Client: The target is a ubiquitin-like domain-containing protein from Emiliania huxleyi, possibly just one domain of it: MADEAKPEVNKINVRVKNQGGEEIHFALKSTTKLSKMMQAYADRQGQPVDSFRFVFDGERLNPDHTVDDAGLEDQDSIDAFQEQVGGHADKERAAPSFGK

The starting design is a 94-residue minibinder: SEEEYEFSEEDERELEELIDKLLAEYEKKGGIEFANKLFARLQAEAAKKNERLREAKNHPPYELVFDEDDPPTAEELRDAFLNYLKRVKAFLAQ

Computed backbone of the complex, before any changes:
């Protein structure tokens, strides 16, 4: 067991759910840039990262933020939507959480 | 086959022993690419122990995502590997 007084070991497990109900779990640090997670998700899907929109807690995630900047905590769920309408990540759109 | 339903206590112990061995290797080399290779070995060994994991292929889907400028410490990698085993046990319990 690691000492709790040690540096911020910020292991965080989050899940990303798509509209089909598929989930991918990610092991992140709270200091990890969201763009890394988004790219890993897109790579697994075999599609460009800008073809996806990622939403947490009703707000679109900013790829330049860290996990901590986004307020993500362990076991949180992120919703991934595919930009089927020709795909710009410029829409800020609340979507229902699939885990509700 | 009688070993396909779940991890026995022996399977779990063997995987945890494997994690210890992999981390000893990681402490000598480090780096994100090596961490990913070690994780792939852990996943392969877990799949050998359970037919549902083999049949599910990528289940449970679990990714290690770290910045190249901030690779995991051995402690952080151990924690990620243990969390992977937790996800596998949850998957097998459903």
């Amino acid at each position: 067991m690691a000492d709790e007084a040690k540096p911020e070991v910020n292991k965080i497990n989050v899940r990303v759910k798509n509209q089909g109900g598929e989930e991918i779990h990610f092991a992140l640090k709270s200091t990890t840039k969201l763009s890394k997670m988004m790219q890993a998700y897109a790579d697994r899907q075999g599609q460009p990262v800008d073809s996806f929109r990622f939403v947490f807690d009703g707000e679109r995630l900013n790829p330049d933020h860290t996990v901590d900047d986004a307020g993500l905590e362990d076991q949180d769920s992120i919703d991934a939507f595919q930009e089927q309408v020709g795909g710009h990540a410029d829409k800020e759109r609340a979507a229902p959480s699939f885990g509700k | 086959s009688e070993e396909e339903y779940e991890f026995s206590e022996e399977d779990e112990r063997e995987l945890e022993e494997l994690i210890d061995k992999l981390l000893a290797e990681y402490e000598k080399k480090g780096g994100i690419e090596f961490a990913n290779k070690l994780f792939a070995r852990l996943q392969a060994e877990a799949a050998k122990k359970n037919e549902r994991l083999r049949e599910a292929k990528n289940h449970p889907p679990y990714e290690l995502v770290f910045d190249e400028d901030d690779p995991p410490t051995a402690e952080e990698l151990r924690d990620a590997f243990l969390n992977y085993l937790k996800r596998v046990k949850a998957f097998l319990a459903q």

Where do they meet?

Consultant: Binder residues 61 to 65 run along a target strand, forming backbone hydrogen bonds with its His25 and Ala27. The target's Lys36 and Arg44 flank this pairing from a helix, while the binder's fourth helix faces target Lys11, Asn13, His25 and Lys29. All structures and binding effects here are computed, not measured.

Client: Each candidate builds on the best so far, the working design, and swaps use binder numbering. What does N58P+V65A do?

Consultant: Predicted binding is much weaker, so neither swap stays. Loop residue Asn58 has no steady contact, while Val65 rests against target Phe26, Leu28 and Lys36. Proline restricts the backbone and alanine removes bulk, but without a reliable pose the cause is unclear.

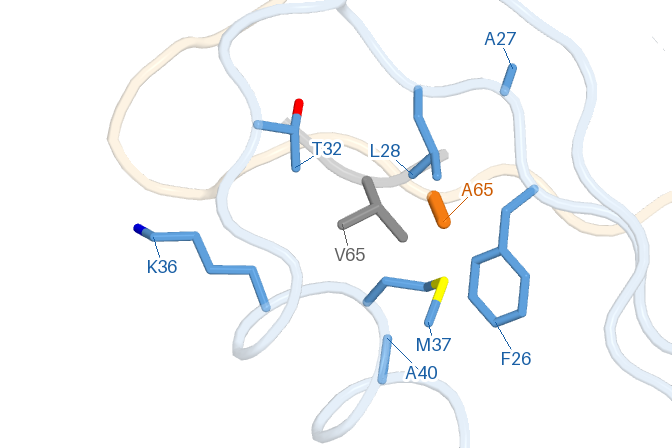
V65A near target Phe26, Leu28 and Lys36, with the old side chain gray, the new one orange and target residues blue. Each close-up shows one of several predicted models, with close polar atoms joined by dashes; only those that persist from model to model count as bonds in the text.

Client: And Y62L?

Consultant: The predicted effect is strongly negative, and it is dropped. The strand's Tyr62 hydrogen-bonds to target Asn13 and lies against His25 and Ala27. Leucine cannot make that bond, which may matter in this design, though its placement is uncertain.

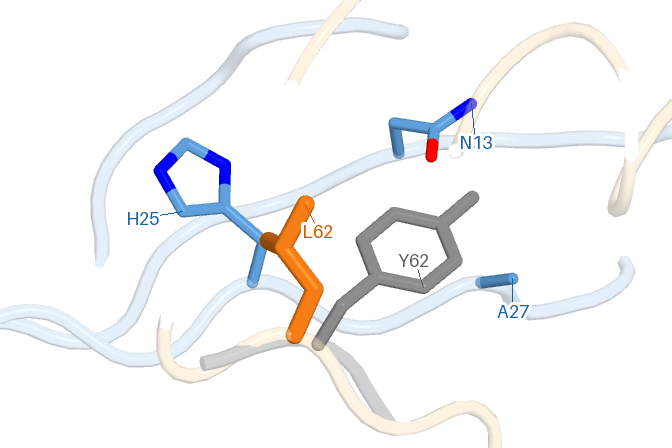
Y62L overlaid on the earlier pose, beside target Asn13, His25 and Ala27.

Client: What about E63D+V65Y+N83Y?

Consultant: Predicted binding is weaker, so we keep the start. Aspartate shortens Glu63, which forms a salt bridge with target Arg44. Tyrosines enlarge Val65 and Asn83, the latter beside target Asn13. No dependable pose emerges to separate their effects.

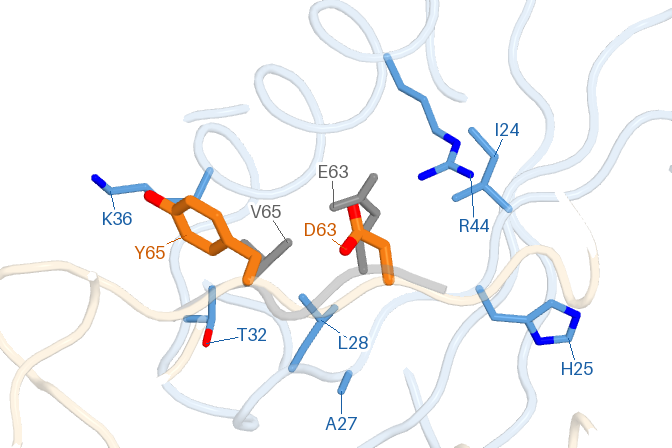
V65Y and E63D overlaid on the earlier pose, near target Leu28, Lys36 and Arg44.

Client: How does R87V fare?

Consultant: Predicted binding is stronger, making this the working design. Both side chains touch target His25 from the fourth helix. Valine may suit it by offering compact, nonpolar packing in place of a long, charged chain.

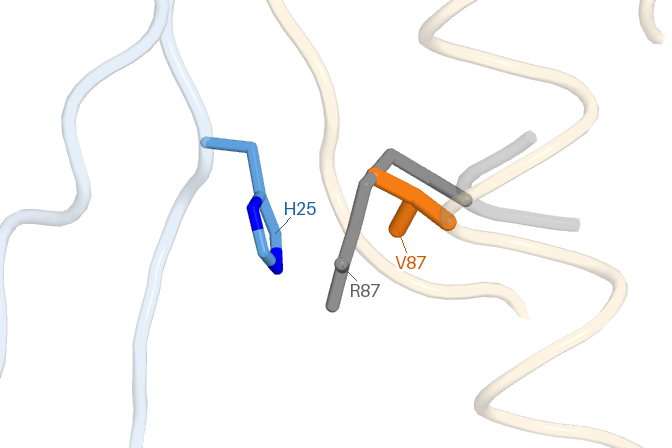
R87V beside target His25.

Client: What comes of H59P+P61V+F66Y?

Consultant: The predicted effect is strongly positive, and all three carry forward. Pro59 grazes target Glu23, where histidine has no steady contact. Val61 keeps the backbone bond to target His25 but loses proline's packing on Ile24 and Arg44. Tyr66, like phenylalanine, lies against target Lys29. Binder Asn58 and Val65 gain contacts with target Gly21 and Met37, while binder Glu76 trades Lys29 for Lys11. A stiffer loop and a better strand-forming residue may help, but no swap is isolated.

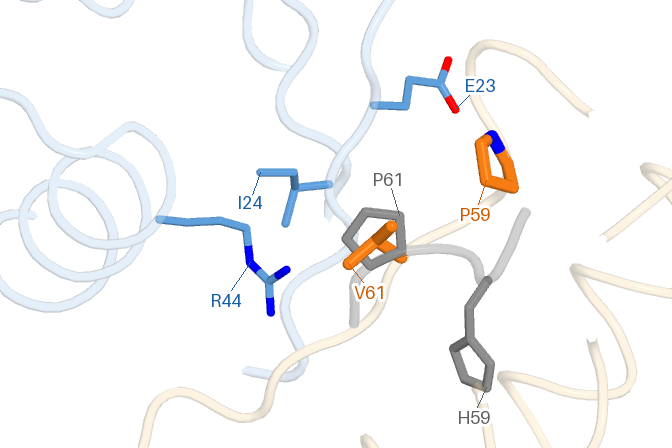
P61V and H59P near target Glu23, Ile24 and Arg44.

Client: And V65A+N83A?

Consultant: Predicted binding is essentially unchanged, so the working design stands. Ala65 loses target Phe26 and Lys36 but retains Leu28, Met37 and the backbone bond to Ala27. Ala83 gives up a hydrogen bond to target Asn13. Those lost contacts seem dispensable here.

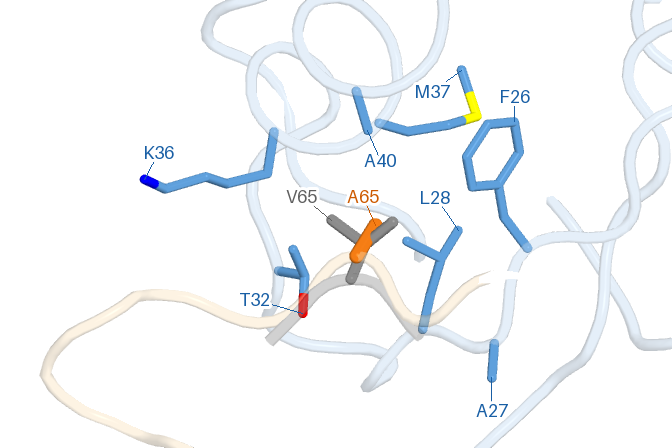
V65A near target Phe26, Leu28, Lys36 and Met37.

Client: What about E63I+V65A?

Consultant: This pair makes predicted binding stronger and joins the working design. Ile63 exchanges the salt bridge for packing against target Ile24, Phe26 and Arg44, keeping both backbone bonds. Ala65 still touches target Met37. Isoleucine favors strands and plausibly suits this nonpolar patch, although it is never tested alone.

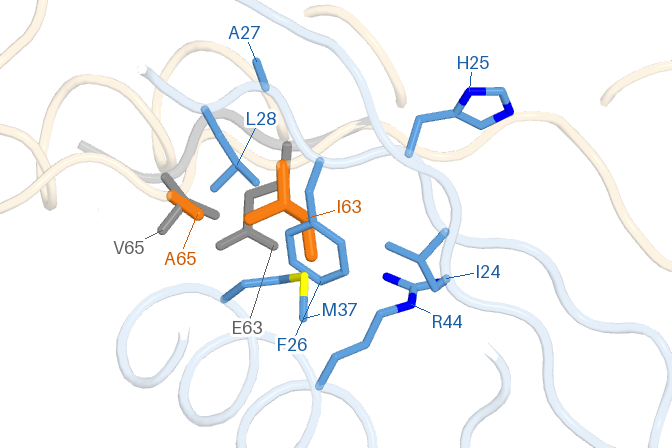
V65A and E63I near target Ile24, Phe26, Met37 and Arg44.

Client: How does E17A+A40E+Y62L do?

Consultant: The predicted effect is negative, and the swaps are discarded. Binder helix positions 17 and 40 make no steady target contact before or after, and Leu62 touches target His25 as tyrosine does. Binder Asn58 loses a hydrogen bond to target Glu22, while Asn83 gains one to target Asn13. These shifts don't clearly explain the result.

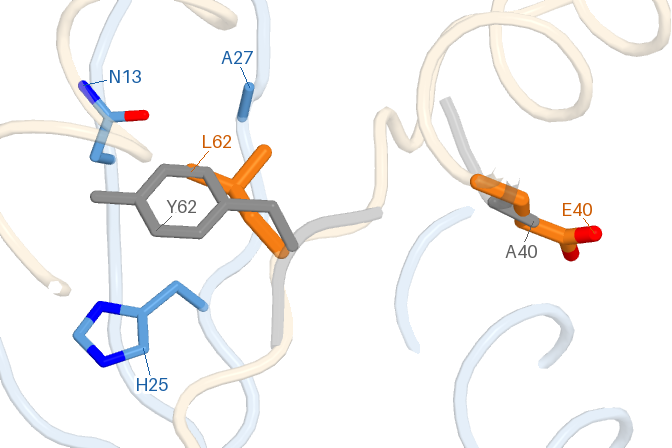
Y62L and A40E, with target Asn13, His25 and Ala27.

Client: And D67E+E68D?

Consultant: The predicted effect is neutral, so neither stays. In this loop, position 67 moves from target Lys36 to Thr32 and the Lys33 backbone, while position 68 goes from brushing Lys36 to forming a salt bridge. An exposed ion pair may add little because water competes for it.

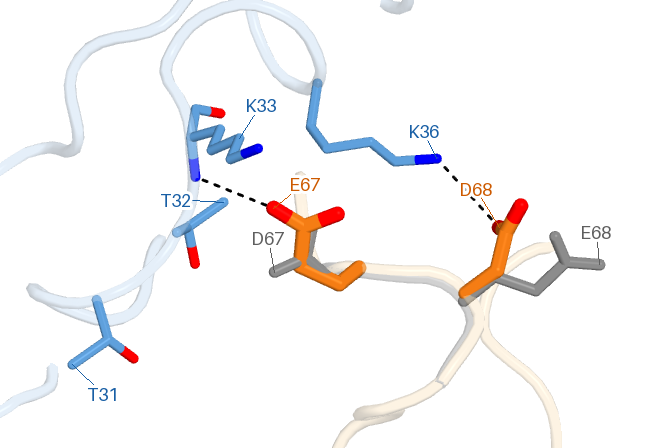
D67E and E68D near target Thr32, Lys33 and Lys36.

Client: What does F39M+Y62L do?

Consultant: Predicted binding is stronger, and both enter the working design. Position 39, in the second helix, has no steady target contact either way, and Leu62 keeps the contact with target His25. The surrounding shifts resemble those with E17A+A40E+Y62L, so contacts don't explain the gain. Leucine's effect seems to depend on the rest of the binder, perhaps on internal packing.

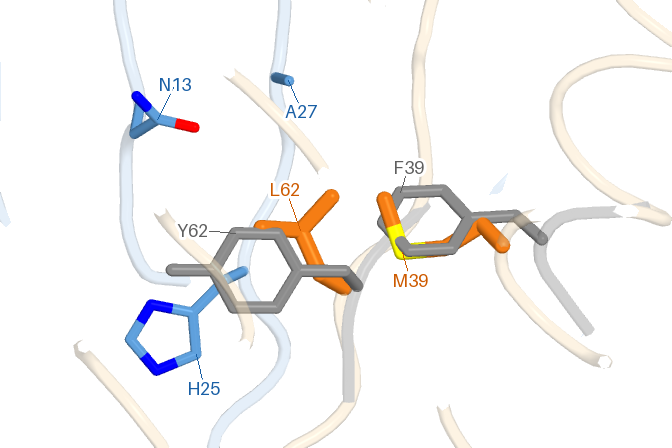
Y62L and F39M, with target Asn13, His25 and Ala27.

Client: What about L64Q+A65G?

Consultant: Predicted binding is far weaker, and we leave both out. Gln64, like leucine, only grazes the target. Gly65 keeps the backbone bond to target Ala27 but loses alanine's packing on Lys36 and Met37. Glycine may loosen the strand's end, or Leu64 may support the binder's own fold.

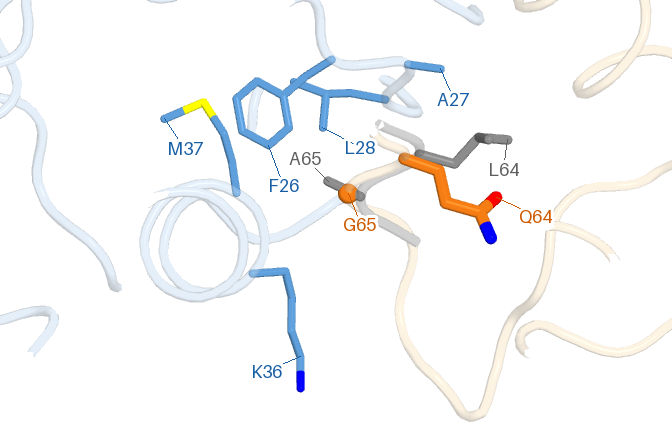
A65G and L64Q near target Ala27, Lys36 and Met37.

Client: And D67Y+E76F?

Consultant: The predicted effect is strongly negative, so the working design stays. Tyr67 packs more closely on target Thr32 and Lys36, and Phe76 extends glutamate's Lys11 contact to Asn10 and Lys29. Despite these added contacts, removing two negative charges beside so many lysines may be costly. Binder Ala65 also loses target Met37.

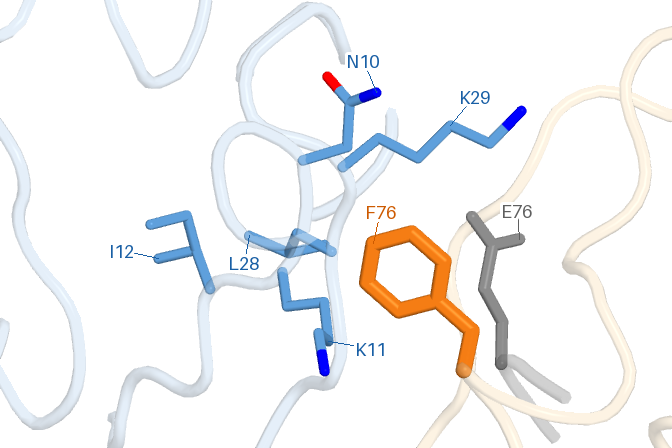
E76F near target Asn10, Lys11 and Lys29.

Client: How does V87I fare?

Consultant: Predicted binding holds level, and valine remains. Both residues sit against target His25, so the extra carbon apparently adds nothing.

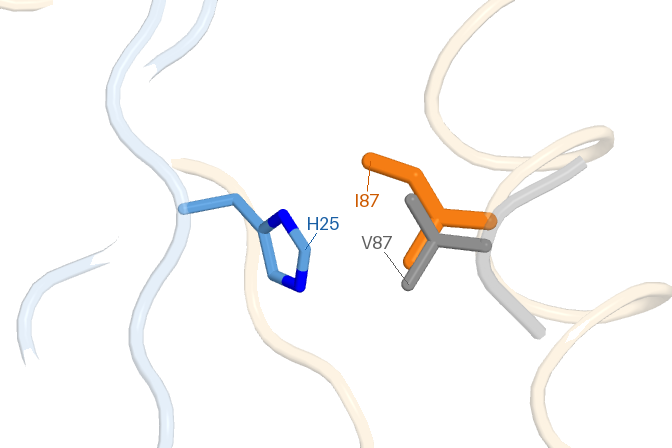
V87I beside target His25.

Client: What comes of L64N+A65V+D79N?

Consultant: Predicted binding is much weaker, and none is kept. Asn64 makes only glancing contacts. Val65 regains target Phe26 and Leu28 but loses Met37. Asn79 replaces the salt bridge to target Lys11 with a hydrogen bond to the Lys6 backbone. Valine works at 65 in earlier designs, so the lost charge or another polar residue at 64 seems the likelier cause.

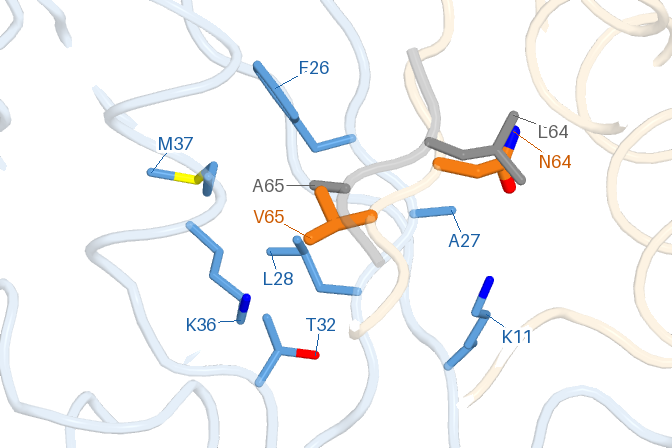
A65V and L64N near target Lys11, Phe26, Ala27 and Leu28.

Client: And D79E?

Consultant: The predicted effect is negligible, so aspartate stays. Either acid forms the salt bridge with target Lys11, suggesting some latitude in length.

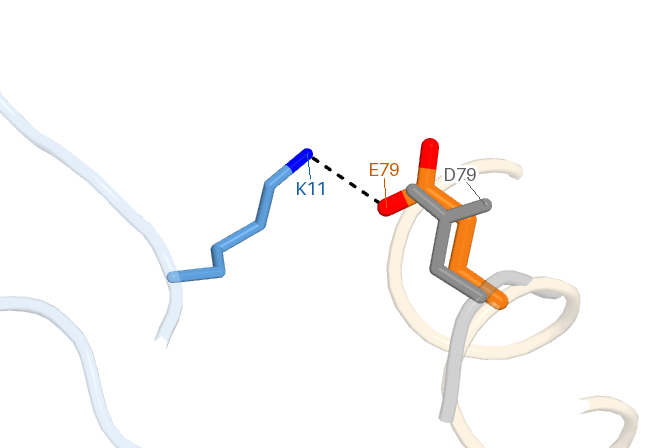
D79E beside target Lys11.

Client: What about E3G+F7L+A40E?

Consultant: Predicted binding is about the same, and these are not adopted. None of these binder positions touches the target steadily, before or after. This hints that A40E alone does not explain the earlier loss with E17A+A40E+Y62L.

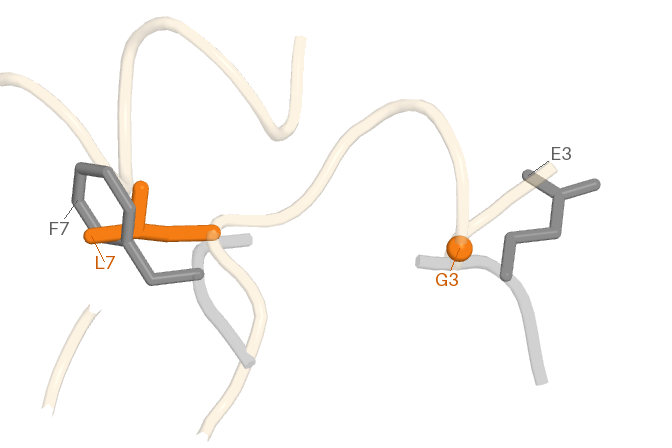
E3G and F7L, with no target residue close enough to draw.

Client: Which design is best overall?

Consultant: The one carrying F39M+H59P+P61V+Y62L+E63I+V65A+F66Y+R87V. Its predicted binding is far stronger than the start's, and its interface is confidently modelled. Its sequence is: SEEEYEFSEEDERELEELIDKLLAEYEKKGGIEFANKLMARLQAEAAKKNERLREAKNPPVLILAYDEDDPPTAEELRDAFLNYLKVVKAFLAQ

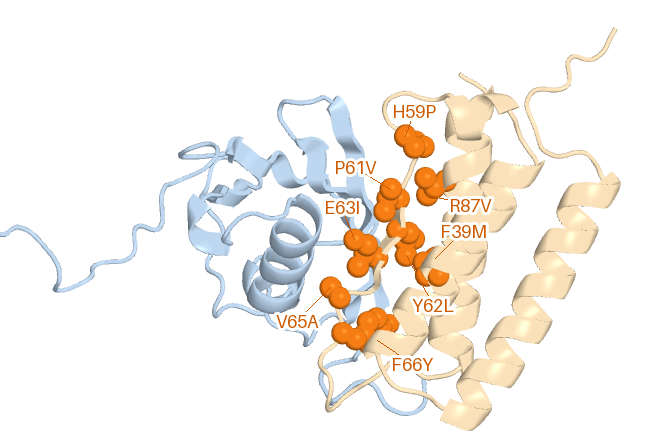
The final complex, with the target pale blue, the binder pale orange and side chains that differ from the start as orange spheres.

Client: So what does this target want from a binder?

Consultant: The predictions favor a strand whose backbone, at binder positions 61, 63 and 65, pairs with target His25 and Ala27. They favor branched, nonpolar side chains at 61 and 63, the latter covering target Ile24 and Phe26, and alanine or valine at 65, near target Met37. Binder Pro59 and Tyr66, which lies against target Lys29, arrive with the largest gain but share the credit with Val61.

Target His25 is best met by valine or isoleucine at binder 87, with leucine at 62 helping only in the right context. The favored design also keeps acids at 70, 76 and 79, facing target Lys29 and Lys11.

The predictions discourage polar residues at 64, glycine at 65, proline at 58 and the removal of acids near the target's lysines, though all that evidence comes from combined swaps. Extra contacts alone do not guarantee stronger predicted binding.